# Side-chain substitutions in a minibinder for YbeY

The target is the endoribonuclease YbeY from Pseudomonadota.

Target sequence: MKRLRLSYQRACAAEELPPRAAVLRWTRAALLEGEAQVTVRFVDADEGRELNRRFRGKDYATNVLSFVYDLPEEAGLMGDLVLCAPVVAREATEQGKPLAAHYAHLIVHGMLHLQGYDHEDEAQAAEMEALERDVLGRLGFPDPYADEER

Starting minibinder: REYTEEEIEEGFKFIKEVIKYFRERGFFKPEVESEDDLNYYVKLILERMYSKGLKFSDFLKAV

The two are predicted to dock like this:
């Protein structure tokens, strides 16, 4: 039985993207329970900016957008993650992180958002960050919050 | 919470547009073979959001 079905979409010029097998592993590790169908789309700044402007009213490209389709339980979890490749690459450089580690963190982060986690207050943030550290640690990645408060 | 007819219509168009965007560019389950199928799934998403009292901001998240 498949726990998670992945649609992997390369819609950007960047050559250094995590391969499909890695993204599948990361999204499956971040799925805490049940079944899911997830699209992960990698985009350039123009599409990232347009999506953020169109759907959030913010006129800049952000690193990851998540769209959750809250369907009845029998339909399972459905959602989309959009990662803006140039933004992610810039952030990885600025933070001194390997690019793959930054992608893994953002994809796990987005997967938790799809499952209803948030970080609007300190308690929510602490719970979500603990889950992120746990999932990323099982995948062999370092703690993404070791160098900063968040 | 109670939504106005305008809010329901705006939500329907918004969610439908997002689903179409990603469906045209990737796999989307359940299989959607017609406009009626698409409208059915959009309606299900809206009804569930309304039953939970969720806001449209809960549909789309950014870091």
């Amino acid at each position: 039985m498949k726990r998670l079905r992945l649609s992997y979409q390369r819609a950007c010029a960047a050559e250094e993207l995590p391969p499909r097998a890695a993204v599948l592993r990361w999204t499956r590790a971040a799925l805490l329970e049940g079944e899911a169908q997830v699209t992960v789309r990698f985009v350039d700044a123009d599409e990232g900016r347009e999506l953020n402007r169109r759907f959030r009213g913010k006129d800049y490209a952000t690193n990851v957008l998540s769209f959750v389709y809250d369907l009845p339980e029998e339909a399972g979890l459905m959602g989309d993650l959009v990662l803006c490749a140039p933004v992610v690459a810039r952030e990885a450089t600025e933070q001194g992180k390997p690019l793959a580690a930054h992608y893994a963190h953002l994809i796990v982060h987005g997967m938790l958002h799809l499952q209803g986690y948030d970080h609007e207050d300190e308690a929510q943030a602490a719970e979500m960050e603990a889950l992120e550290r746990d999932v990323l640690g099982r995948l062999g990645f370092p703690d993404p919050y070791a160098d900063e408060e968040r | 919470r109670e939504y106005t007819e305008e809010e329901i219509e705006e939500g329907f168009k918004f969610i439908k547009e997002v689903i179409k965007y990603f469906r045209e560019r990737g796999f989307f389950k359940p299989e959607v073979e017609s406009e009626d199928d698409l409208n059915y799934y959009v309606k299900l998403i809206l009804e569930r959001m309304y039953s939970k009292g969720l806001k449209f901001s809960d549909f789309l998240k950014a870091v």

Nothing here is measured in a lab: the structures are computer predictions, and each effect is judged from the modelled interface.

## 1. V63→N

Problem: What does V63→N do at the binder's C-terminus?

Solution: It is predicted to be neutral. Neither design docks reliably, so there are no contacts to interpret. The starting design remains the parent sequence, on which the next mutant is built.

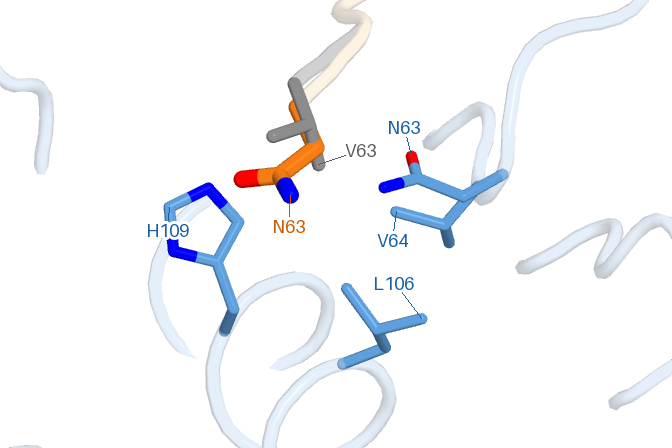
V63→N with target N63, V64, L106 and H109, showing the old side chain in gray, the new in orange and target residues in blue. Dashes in these pictures mark polar contacts in a single prediction; the discussion ignores those that don't recur across predictions.

## 2. K29→I

Problem: Does K29→I, which removes a charge from a binder loop, matter?

Solution: Predicted binding is about the same. The binder's placement stays uncertain, and the substitution is dropped.

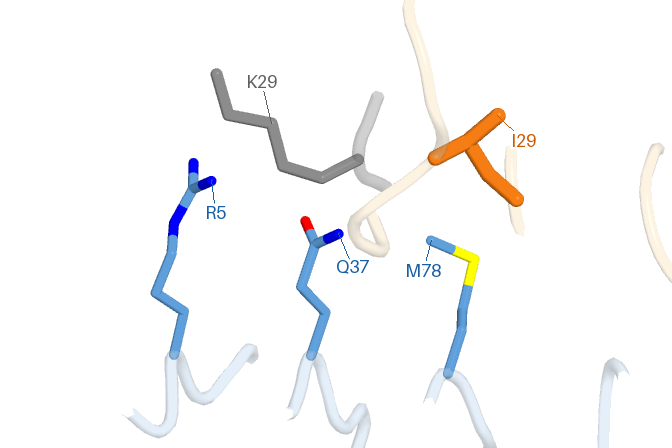
K29→I with target R5, Q37 and M78.

## 3. F59→W

Problem: What comes of a larger ring in the binder's tail, F59→W?

Solution: No real change in binding is expected. Without a dependable pose, this says little about the room available there. F59 stays.

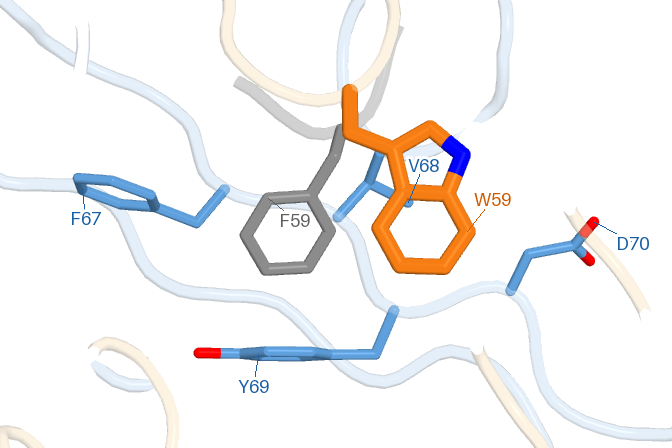
F59→W with target F67, V68, Y69 and D70.

## 4. F22→L

Problem: How does F22→L, in the binder's first helix, fare?

Solution: The mutant is expected to be a stronger binder and becomes the parent sequence. The binder now has a credible pose, with L22 against target F67 and Y69. Leucine may fit beside these rings where phenylalanine is too bulky, though there are no reliable earlier contacts to compare.

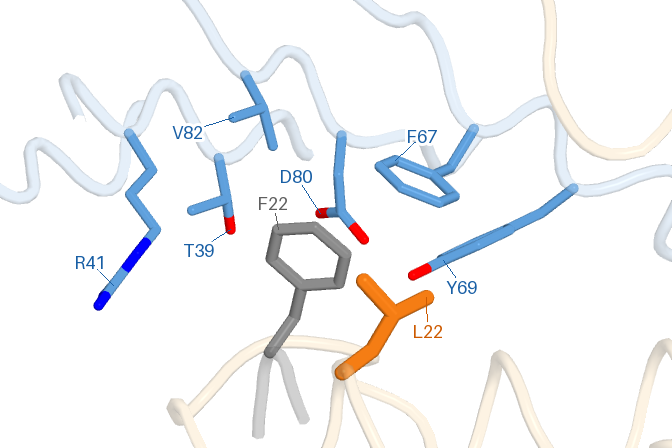
F22→L with target residues including F67 and Y69.

## 5. F27→M

Problem: What happens when F27→M replaces a ring with a flexible chain in the binder's central loop?

Solution: This mutant is predicted to bind far more tightly and is the new parent sequence. Both side chains rest on target strand residues T39, R41, D80 and V82. What changes is the neighboring backbone: binder G26 gains a hydrogen bond to target Q9, and binder F28 to target Y69 and D80. Methionine's flexibility may let the loop settle against the sheet.

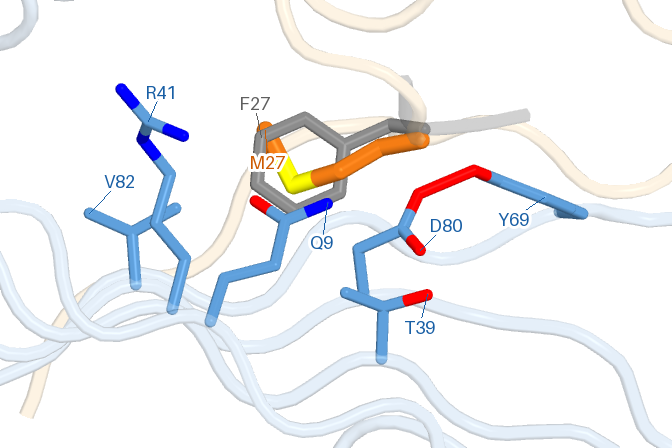
F27→M with target Q9, T39, R41, Y69, D80 and V82.

## 6. F28→L

Problem: What does F28→L do at the next position?

Solution: It is predicted to be strongly deleterious, so F28 stays. Leucine still touches target Y69, but the backbone hydrogen bonds to target Y69 and D80 disappear, as does the bond from binder R48 to target L71. The aromatic ring probably helps hold the loop in register.

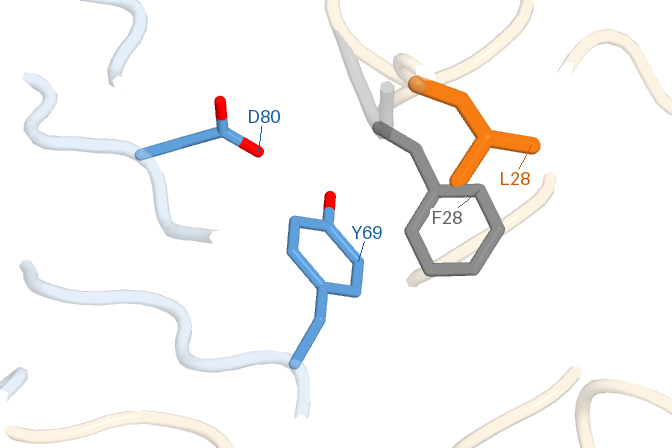
F28→L with target Y69 and D80.

## 7. L60→N

Problem: How does the binder's tail respond to the polar substitution L60→N?

Solution: A much weaker binder is expected, and the parent sequence stands. L60 nestles among target F55, R56, L65 and F67, whereas asparagine reaches only F67. Although similar in size, an amide seems poorly suited to this largely hydrophobic patch.

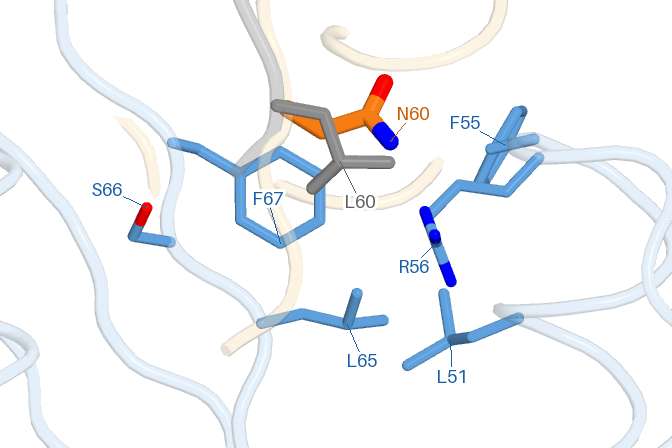
L60→N with target residues including F55, R56, L65 and F67.

## 8. L60→V

Problem: And what about the shorter, branched side chain of L60→V?

Solution: The substitution is predicted to be neutral and is not kept. Valine retains target R56 and F67 while losing F55 and L65. Set beside asparagine, this suggests that nonpolar character matters more than filling the whole patch.

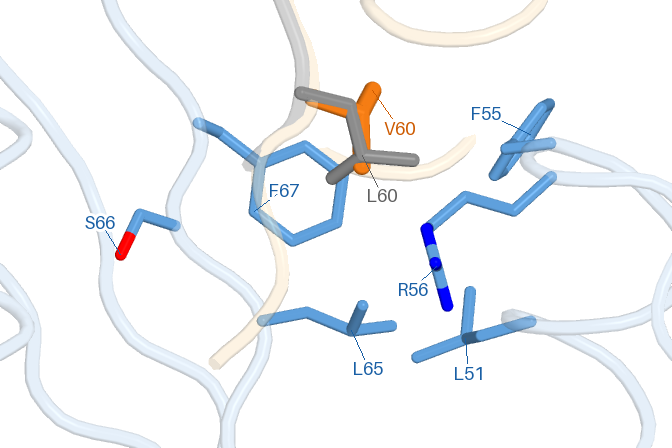
L60→V with target residues including F55, R56, L65 and F67.

## 9. F28→V

Problem: How does valine do in the central loop, as F28→V?

Solution: The mutant is predicted to bind far more weakly and is discarded. It keeps the backbone bonds to target Y69 and D80 and adds one to T39, but its side chain leaves Y69 for target V38, T39 and M78. Binder M27 also loses target V82. The new contacts apparently cannot replace a ring against Y69.

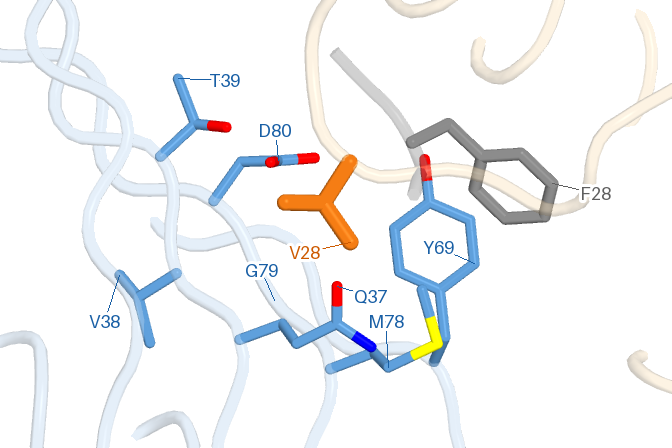
F28→V with target residues including V38, T39, Y69 and M78.

## 10. F59→D

Problem: What follows when F59→D puts an acid in the tail?

Solution: Predicted binding is much weaker, so F59 remains. Phenylalanine lies against target V68 and Y69, and its backbone pairs with that of V68. With aspartate the binder shifts, and residue 59 merely grazes target N63. Hydrogen bonds from binder G26, F28 and R48 are lost too, suggesting that F59 anchors the overall pose.

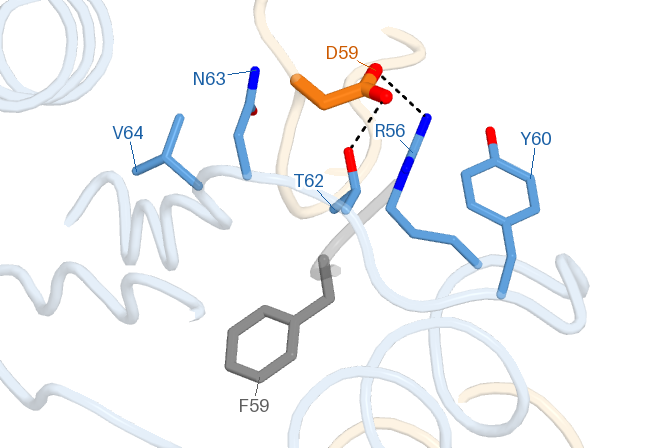
F59→D, with the old binder overlaid on the new pose, near target R56, Y60, T62, N63 and V64.

## 11. R48→Y

Problem: What is the effect of R48→Y in the binder's second helix?

Solution: It is predicted to be deleterious and is rejected. Arginine runs along target D70, L71 and P72, forming a salt bridge with D70 and hydrogen bonds to the D70 and L71 backbone. Tyrosine keeps only packing against D70. A new bond from binder Y40 to target E73 apparently does not compensate.

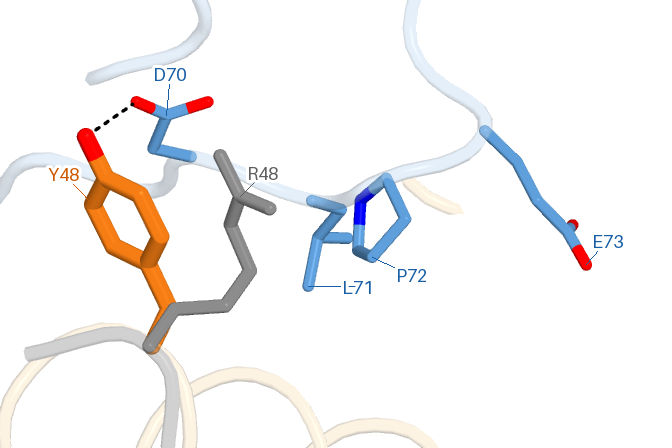
R48→Y with target D70, L71, P72 and E73.

## 12. K29→V

Problem: Does K29→V in the central loop change anything?

Solution: This mutant is expected to be a weaker binder, so K29 stays. Lysine hydrogen-bonds to target S7, while valine cannot and only brushes target Y69. Binder A62 also loses its bond to target H113. Isoleucine may have looked harmless earlier because that parent sequence had no settled interface to disturb.

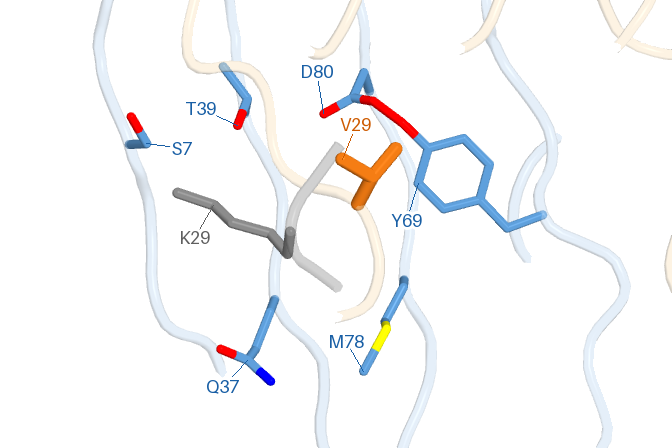
K29→V with target residues including S7 and Y69.

## 13. L22→N

Problem: How does the first helix take the polar substitution L22→N?

Solution: It is predicted to be neutral, and L22 is retained. Asparagine still touches target F67 and trades packing on target Y69 for a hydrogen bond, so modest size may matter more here than hydrophobicity. Binder K29 loses its bond to target S7, which cautions against explaining the previous mutant by that bond alone.

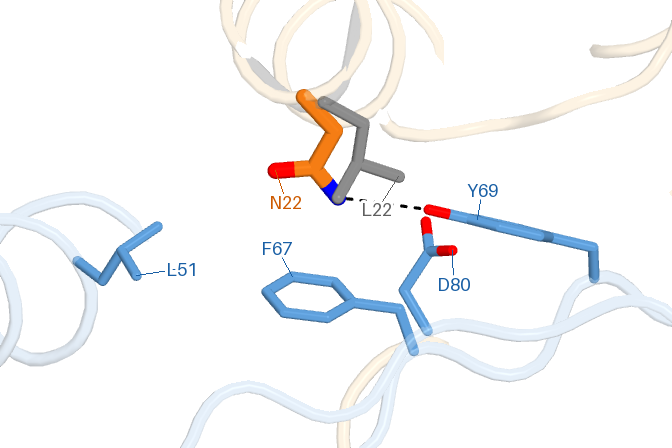
L22→N with target L51, F67, Y69 and D80.

## 14. E17→D

Problem: What happens when E17→D shortens an acid on the first helix?

Solution: Binding is expected to stay about the same, and the parent sequence is unchanged. Glutamate forms a salt bridge with target R54, whereas aspartate hardly reaches target R54 or F55. That bridge appears to contribute little.

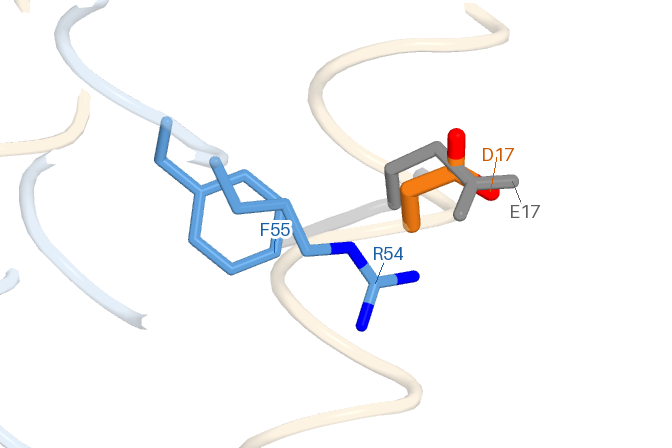
E17→D with target R54 and F55.

## 15. L60→R

Problem: How does a long, charged side chain fare in the tail, as L60→R?

Solution: The mutant is predicted to bind much more weakly and is set aside. Arginine keeps leucine's contacts with target F55, R56 and F67 and bonds to the F55 backbone, but loses L65. It also brings positive charge close to target R56, while binder K61 loses its salt bridge to target E120. Repulsion and charge in a greasy patch plausibly outweigh the gains.

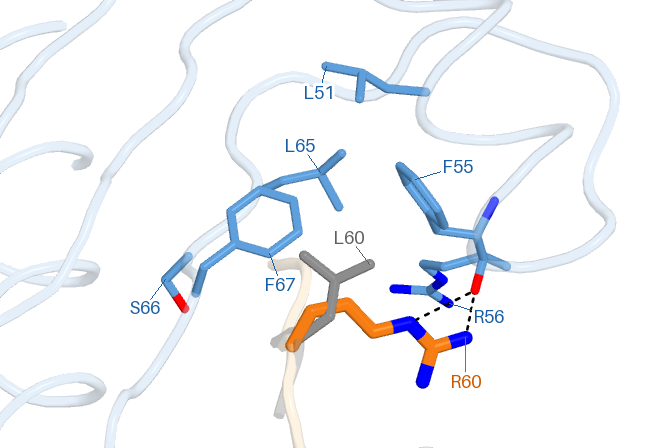
L60→R with target residues including F55, R56, L65 and F67.

## 16. I45→R

Problem: What does arginine do on the second helix, as I45→R?

Solution: The substitution is predicted to be deleterious, so I45 stays. Isoleucine rests on target L71. Arginine instead bonds to the backbone of target V68 and Y69 and forms a salt bridge with D70. Meanwhile binder R48 loses its bond to target L71 and its contact with P72, so the arginines may compete for the same loop.

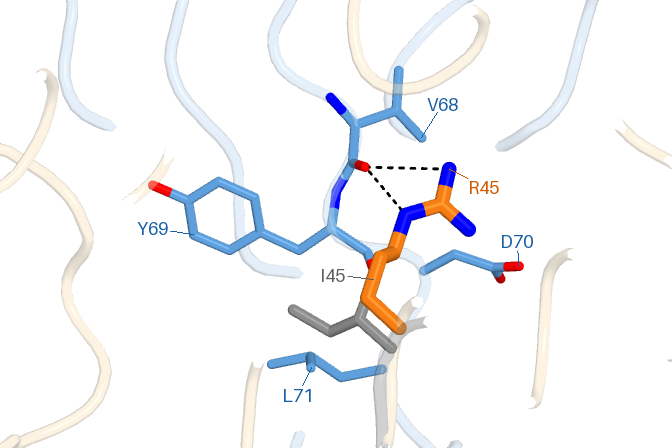
I45→R with target V68, Y69, D70 and L71.

## The resulting design

The best design overall is mutant 5, which carries F22→L and F27→M and is predicted to bind far more tightly than the start.

Final sequence: REYTEEEIEEGFKFIKEVIKYLRERGMFKPEVESEDDLNYYVKLILERMYSKGLKFSDFLKAV

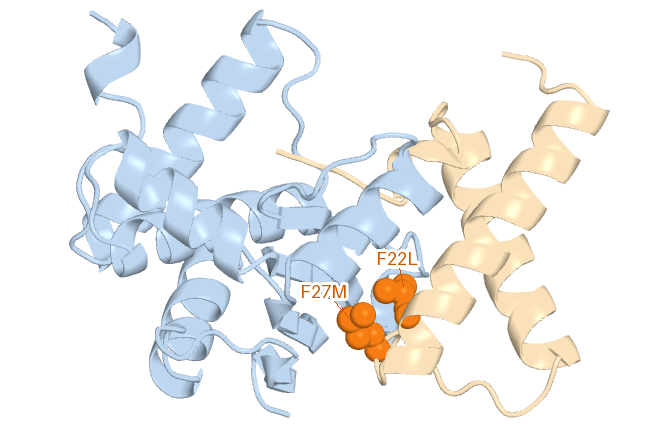
The final complex, with the target pale blue, the binder pale orange and the substituted side chains L22 and M27 as orange spheres.

## What YbeY wants from a binder

The predictions favor a binder whose central loop lies closely against the target's sheet. That means flexible methionine rather than phenylalanine at binder position 27, an aromatic ring at 28 against target Y69, and lysine rather than valine at 29. Binder position 22, beside target F67 and Y69, prefers a medium-sized residue, either leucine or asparagine.

In the binder's tail, they favor phenylalanine at 59, against target V68 and Y69, and leucine or valine at 60, beside target R56 and F67. Along the target's D70–P72 loop, they favor arginine at binder position 48 with nonpolar isoleucine at 45.

The changes to avoid in the binder are aliphatic replacements at 28, an acid at 59, polar or positive residues at 60, and an extra arginine at 45. In these models, adding hydrogen bonds is no guarantee of improvement when existing anchors are disturbed.